Designing a nanobody against an actinomycete flavin reductase

Target sequence: MTQDTGVTLDSYGLRRIFGLFATGVTVITSIGSDGNWIGKTVNSFTSVSLAPPRVLFCVHQDSPMLHVLRERRVFAVNILEEGQEGVSRAFASRNGPRFGATECSTGDTGVPILNEALGFLECHVVAEHDGGDHAIVIGQVARVGRLRGERPLTFFNSAHTRLIS

Starting nanobody sequence: QVQLVESGGGLVQAGGSLRLSCAASGATFSLFDMTWFRQAPGKEREFVAAVDYTGSSTTYLPSVKGRFTISRDNAKNTVYLQMSSLKPEDTAVYYCGGIDVDNLPLGDEPDYWGQGTQVTVSS

Co-folded model of the target and the binder:
Amino acid sequence: MTQDTGVTLDSYGLRRIFGLFATGVTVITSIGSDGNWIGKTVNSFTSVSLAPPRVLFCVHQDSPMLHVLRERRVFAVNILEEGQEGVSRAFASRNGPRFGATECSTGDTGVPILNEALGFLECHVVAEHDGGDHAIVIGQVARVGRLRGERPLTFFNSAHTRLIS
Amino acid sequence: QVQLVESGGGLVQAGGSLRLSCAASGATFSLFDMTWFRQAPGKEREFVAAVDYTGSSTTYLPSVKGRFTISRDNAKNTVYLQMSSLKPEDTAVYYCGGIDVDNLPLGDEPDYWGQGTQVTVSS
């Protein structure tokens, strides 16, 4: 017996179901060969391994971020703090403010680290896998830090939200 | 800078047809899933239709399925909503929305919105 849930197997329907899985929000940051910083909001971040220390995230196959990662092979994961919805939207938008409106430090690899984030992981790319319309990027963690705040920015039901303490 | 501009709205009698257009500028249009939403007076904005960035996958609000067709022309950076068999209940401001495919799975809400075009269906 099958049940019709009213959600179709298409791009819009899949996004609605994916939004039921509550996540944190991250900004992936890197630096291009031209010396310019790049950032991209994702919520696909996942831990992969402790030994060696590895993480993953996904970006679209045509994303400018993927081009940078193929060349420079360095990035940081910036785990957003609950007050950073504006930062999340800015790095998800092609129209949003760039790094000039966001306080950053420079990591050991030259990548920007967002000073107001909850914490960060500085990584090297070790693998890229075909995920379909997105690539899966595997990074090896070289450095980590706890920065500011107590609670994460979260994403649930297709919206930014906060944890209830 | 990404901008979306709707056109083609107007006054039409029940049973009639209209074709809405949404012209996109400022970024690579082929990286967006395109959507139409509508908002009737006193109501919340509601989803109407979507077409993915390839043009191959479409989604419709059940009440418009079979009457409305969404399509896109990537060479012209334009998405269309062909509306047929219009009913007074279809009266609303229609908004074009763009979802950046690189934002998957952040949500189903458009990252970019147009200013809207009025559709009025008289009985």

The site on the target includes a helical stretch carrying Y12, R15, R16 and F18, strand residues such as V25, K40, T41, H60, H134 and F155, and loops bearing N43, R94 and S158. The starting nanobody reaches it mainly through CDR3, with help from CDR1, CDR2 and the framework. Residues are numbered sequentially along each chain, without an antibody numbering scheme.

All structures and outcomes here are computed predictions, and real binding may differ. Each round makes replacements in the template, the best nanobody so far, and is judged against it.

Round 1. What happens when CDR3 receives D to E at position 102 and P to A at position 105? Result: the pair is predicted to impair binding. The longer E102 forms salt bridges with target K40 and R94, but gives up the aspartate's hydrogen bonds to K40, H60 and S63. A105 still touches target F18, and trades packing on N43 for a backbone hydrogen bond. The new charge pairs may not repay these losses, though either replacement could be responsible. The template stays.

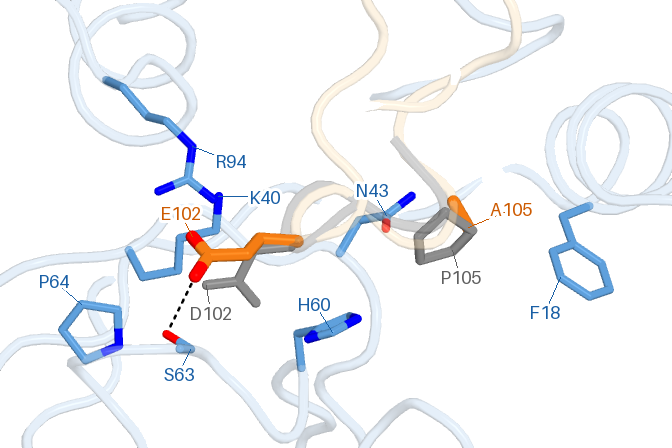
D to E at 102 and P to A at 105 near target F18, K40, H60 and R94, with old side chains gray, new ones orange and target residues blue. Each close-up shows one of several predicted models, with close polar atoms joined by dashes; a bond that most other predictions lack is treated as absent in the text.

Round 2. How does CDR3 take I to W at position 99 and V to L at position 101? Result: the replacements are predicted to be tolerated, with no clear gain. W99 keeps the contact with target R15 and extends to Y12, while L101 stays on target H60 and adds a backbone hydrogen bond to H134. However, nanobody T59 and D108 lose their packing on target Y12, so the extra bulk may simply redistribute contact. Neither is kept.

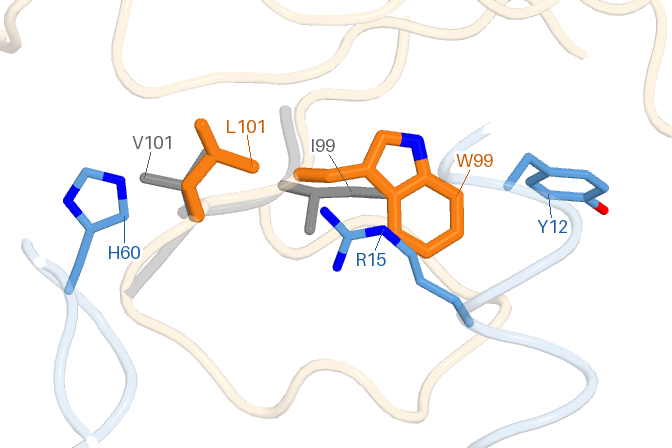
I to W at 99 and V to L at 101, with target Y12, R15 and H60.

Round 3. What comes of D to A at position 108, in CDR3? Result: this is predicted to improve binding. The aspartate lay against target Y12 and R16 and hydrogen-bonded to S158. Alanine keeps that packing, adds target R15, and bonds to S158 through its backbone. Despite the nearby arginines, the aspartate had no salt bridge, so a methyl group probably fits here without the cost of stripping water from a charge. This design becomes the template.

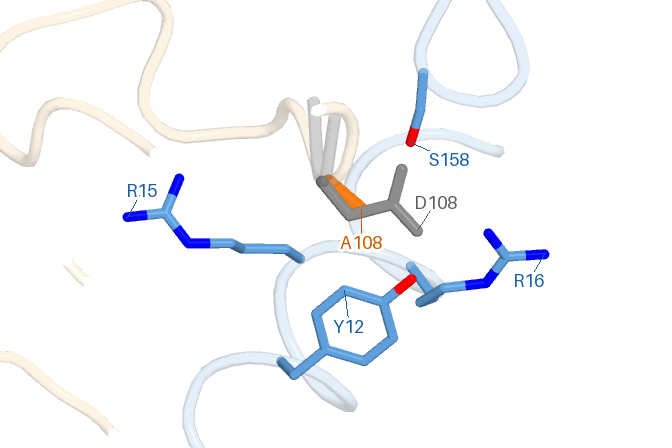
D to A at 108, with target Y12, R15, R16 and S158.

Round 4. What follows from T to N at position 58 in CDR2, with I to S at position 99 and L to Q at position 104 in CDR3? Result: the combination is predicted to be damaging. Q104 exchanges leucine's packing on target N43 for contact with V42 and hydrogen bonds to N43, S44 and C58. S99 loses isoleucine's hold on target Y12 and R15, and position 58, already marginal, has no lasting contact. Lost nonpolar packing is a plausible cause, and the template is unchanged.

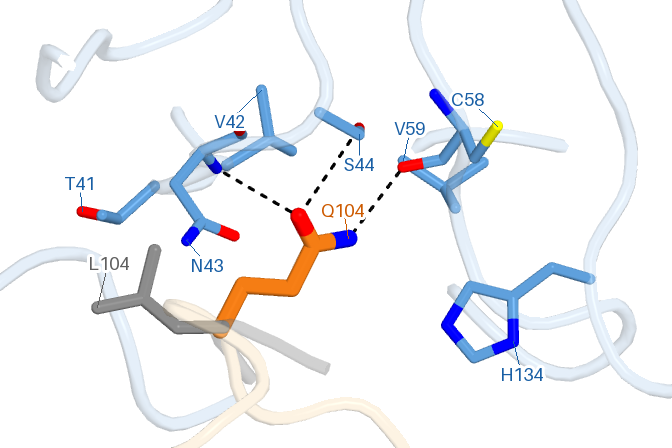
L to Q at 104, with target V42, N43, S44 and C58.

Round 5. How does CDR3 fare with L to F at both positions 104 and 106? Result: the double replacement is predicted to be advantageous. F104 moves from the leucine's contact with target N43 to F18 and H134. F106, whose leucine touched target F18 and N43, spreads across V25, T41, V42, N43 and F155. Broad aromatic rings seem to cover this largely nonpolar surface better, although the round cannot divide the credit. Both enter the template.

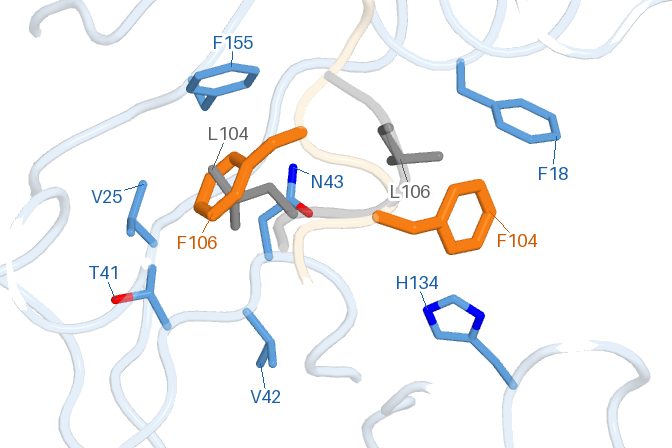
L to F at 104 and 106, with target F18, V25, T41, V42, N43, H134 and F155.

Round 6. What does V to T at position 101, in CDR3, do? Result: it is predicted to impair binding. Valine packed against target H60, and the similarly shaped threonine hydrogen-bonds to it instead. In this pose, the bond may be worth less than the packing, since a hydroxyl must give up water to make it. The template keeps valine.

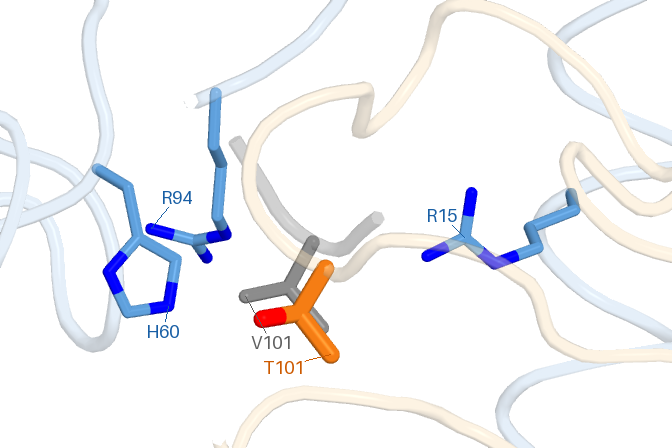
V to T at 101, with target R15, H60 and R94.

Round 7. What is the effect of L to I at position 31 in CDR1 and E to I at position 109 in CDR3? Result: together they are predicted to be damaging. Both original residues only grazed the target, whereas I31 packs on target R94 and I109 on S158. Elsewhere, nanobody D102 gains a salt bridge to target R94, while nanobody Q1 and F106 lose target N95 and V42, respectively. These mixed changes offer no clear explanation, and the pair is dropped.

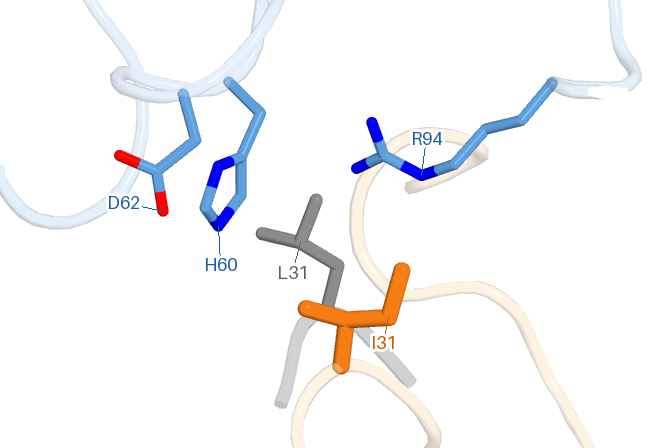
L to I at 31, with target H60, D62 and R94.

Round 8. How does CDR3 respond to F to L at position 106 and A to G at position 108? Result: binding is predicted to be severely impaired. L106 retains most of the ring's partners but no longer reaches target V25. G108 loses alanine's packing on target Y12 and R16 and its backbone bond to S158. Glycine removes the methyl group and adds flexibility, which could loosen this end of the loop. The template stands.

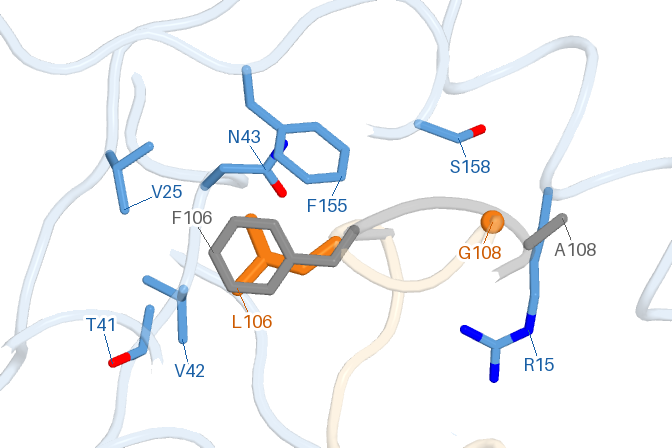
F to L at 106 and A to G at 108, with target R15, V25, F155 and S158.

Round 9. What about Y to G at position 53 in CDR2, with D to E at position 100 and F to P at position 106 in CDR3? Result: these are predicted to be highly damaging, and no reliable bound arrangement emerges. In the template, Y53 only brushes the target, D100 pairs with target R94, and F106 covers the patch around V25 and F155. Proline removes that aromatic surface and constrains the backbone, making it a suspect, but the cause is unresolved. None is kept.

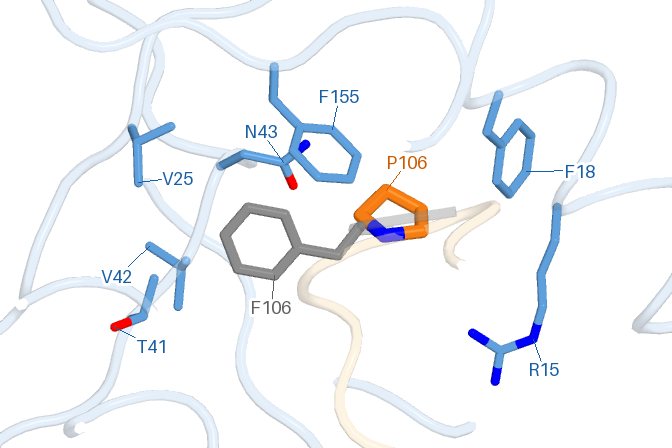
F to P at 106, with target V25, T41, V42, N43 and F155.

Round 10. What does L to I at position 31, in CDR1, do alone? Result: this replacement is predicted to impair binding. Isoleucine again turns a glancing contact into packing on target R94. Meanwhile nanobody N103 loses its hydrogen bond to target K40, and nanobody F104 shifts from target F18 to V25 and T41. Branching next to the backbone may disturb the neighboring loops, though the contacts do not settle this. Leucine stays.

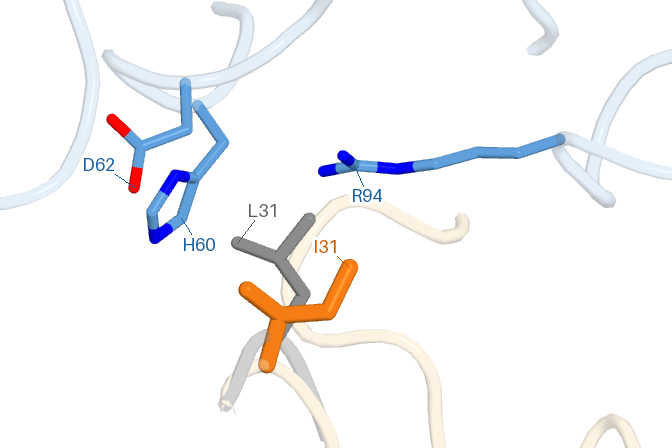
L to I at 31, beside target H60, D62 and R94.

Round 11. And E to I at position 109, in CDR3, by itself? Result: it is predicted to be damaging. Isoleucine packs on target S158, which glutamate hardly reached, and no other contact changes. That does not explain the decline, although a charged residue may better suit a position at the edge of the interface. Glutamate remains.

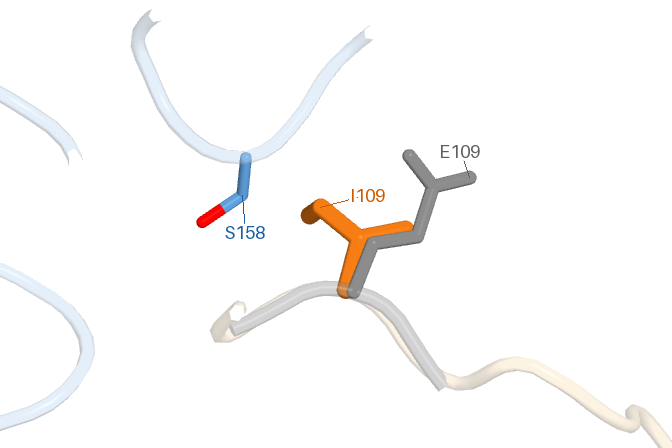
E to I at 109, with target S158.

Round 12. What happens with D to Q at position 33 in CDR1, plus Y to L at position 53 and T to R at position 58 in CDR2? Result: the set is predicted to impair binding greatly. Neutral Q33 hydrogen-bonds to target S11 in place of aspartate's salt bridge with R15. Positions 53 and 58 go from faint contact to nothing persistent, and nanobody S57 and T59 lose target S11 and Y12, respectively. The missing charge pair is a likely contributor, though it is not tested alone. The template carries on.

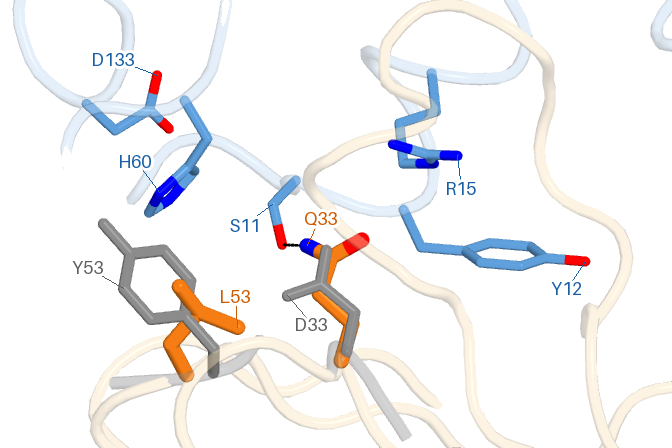
D to Q at 33 and Y to L at 53, with target S11, Y12, R15, H60 and D133.

Round 13. What comes of F to W at position 32, in CDR1? Result: the replacement is predicted to be damaging. Phenylalanine rested against target R94, but tryptophan finds no stable partner. Nanobody D100 also stops packing on target R94, and nanobody I99 on target Y12. The larger ring may fit poorly and unsettle CDR3, so phenylalanine stays.

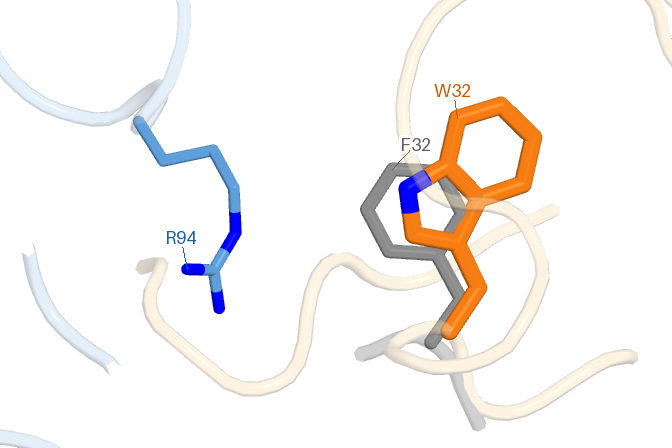
F to W at 32, with target R94.

Round 14. What is the effect of F to L at position 106, in CDR3, on its own? Result: binding is predicted to be impaired. Leucine holds target T41, N43 and F155 but loses V25 and V42, suggesting that the ring's reach matters. The decline is smaller than in round 8, which implies that glycine at 108 adds harm there. The template retains F106.

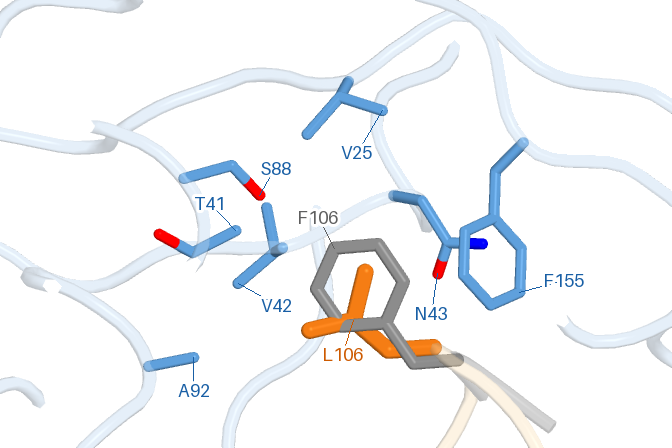
F to L at 106, with target V25, T41, V42, N43 and F155.

Round 15. How does CDR3 fare with D to H at position 100, V to T at position 101 and P to G at position 105? Result: the combination is predicted to improve binding, and the pose shifts. H100 still packs on target R94, with a hydrogen bond replacing the salt bridge. T101 and G105 make only faint contact, giving up packing on target H60 and on F18 and N43, respectively. The nanobody's rings swap partners: F104 covers the target's V25 and F155 patch, while F106 takes F18 and H134. Nanobody N103 now hydrogen-bonds to target R15. Glycine's flexibility may permit this rearrangement, but no single replacement can be credited, and T101 alone was unfavorable in round 6. All three join the template.

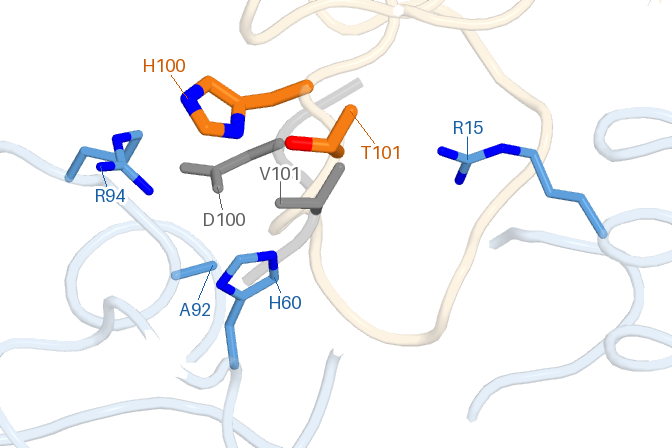
D to H at 100 and V to T at 101, with target R15, H60, A92 and R94.

Round 16. What follows from L to Y at position 31 in CDR1, D to Y at position 102 and F to Y at position 106 in CDR3? Result: these are predicted to be severely damaging, leaving the complex too uncertain to read contacts. In the template, L31 is peripheral, D102 forms salt bridges with target K40 and R94, and F106 lies on F18 and H134. Losing the charge or forcing a hydroxyl into nonpolar packing could each hurt. The template stays.

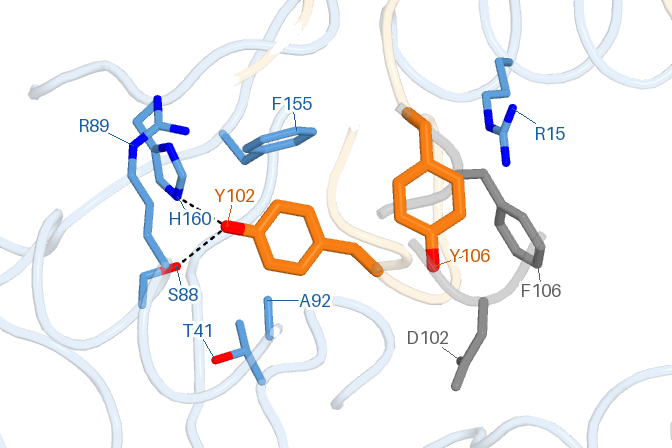
D to Y at 102 and F to Y at 106, with target R15, T41, A92 and F155.

Round 17. What happens in CDR3 with I to W at position 99, N to Q at position 103 and F to N at position 104? Result: binding is predicted to be strongly impaired, with no trustworthy placement of the nanobody. Beforehand, I99 packs on target Y12 and R15, N103 hydrogen-bonds to R15, and F104 spans the patch from V25 to F155 and H160. W99 was tolerated in an earlier setting, so the small, polar N104 is the more natural suspect, though this is unproven. None is kept.

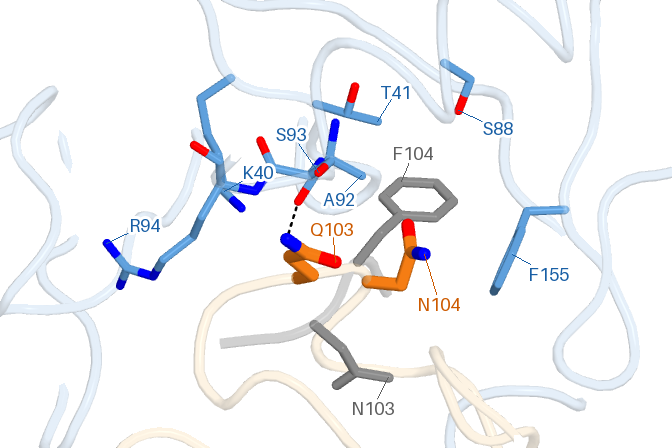
N to Q at 103 and F to N at 104, with target K40, T41, A92, R94 and F155.

The best design overall comes from round 15. It carries H100, T101, F104, G105, F106 and A108, and is predicted to bind far better than the start, with a confidently modelled interface.

Final nanobody sequence: QVQLVESGGGLVQAGGSLRLSCAASGATFSLFDMTWFRQAPGKEREFVAAVDYTGSSTTYLPSVKGRFTISRDNAKNTVYLQMSSLKPEDTAVYYCGGIHTDNFGFGAEPDYWGQGTQVTVSS

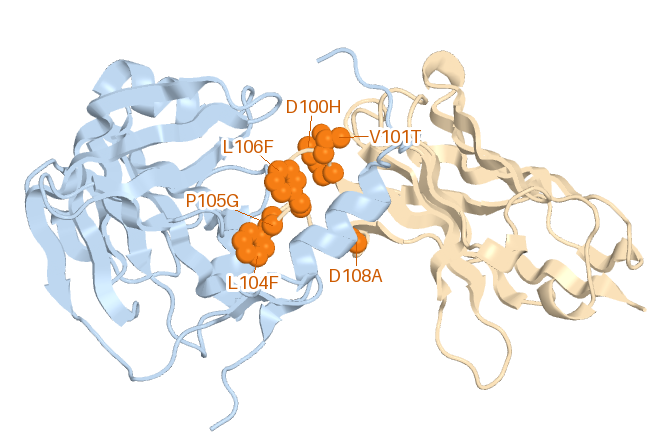
The whole final complex, with the target pale blue, the nanobody pale orange and side chains that differ from the start as orange spheres.

For this target, the predictions favor phenylalanines at nanobody positions 104 and 106, one covering target V25, T41, V42, N43 and F155, the other F18 and H134. They favor alanine at 108, against target Y12 and R16, over aspartate and probably glycine. Target Y12 also gathers nanobody F47, A50, T59 and I99, suggesting a need for nonpolar surface there. Around this packing, the preferred design sets nanobody D33 and N103 against target R15, nanobody D102 against target K40 and R94, and nanobody H100 against target R94. H100, T101 and G105 are supported only as a set.

The predictions argue against shrinking the aromatic anchors or making them polar, and against removing the charges at 33 and 102, although much of that evidence comes from combined replacements. They also disfavor tryptophan at 32 and isoleucine at 31 or 109, where a new contact at the rim brings no predicted benefit.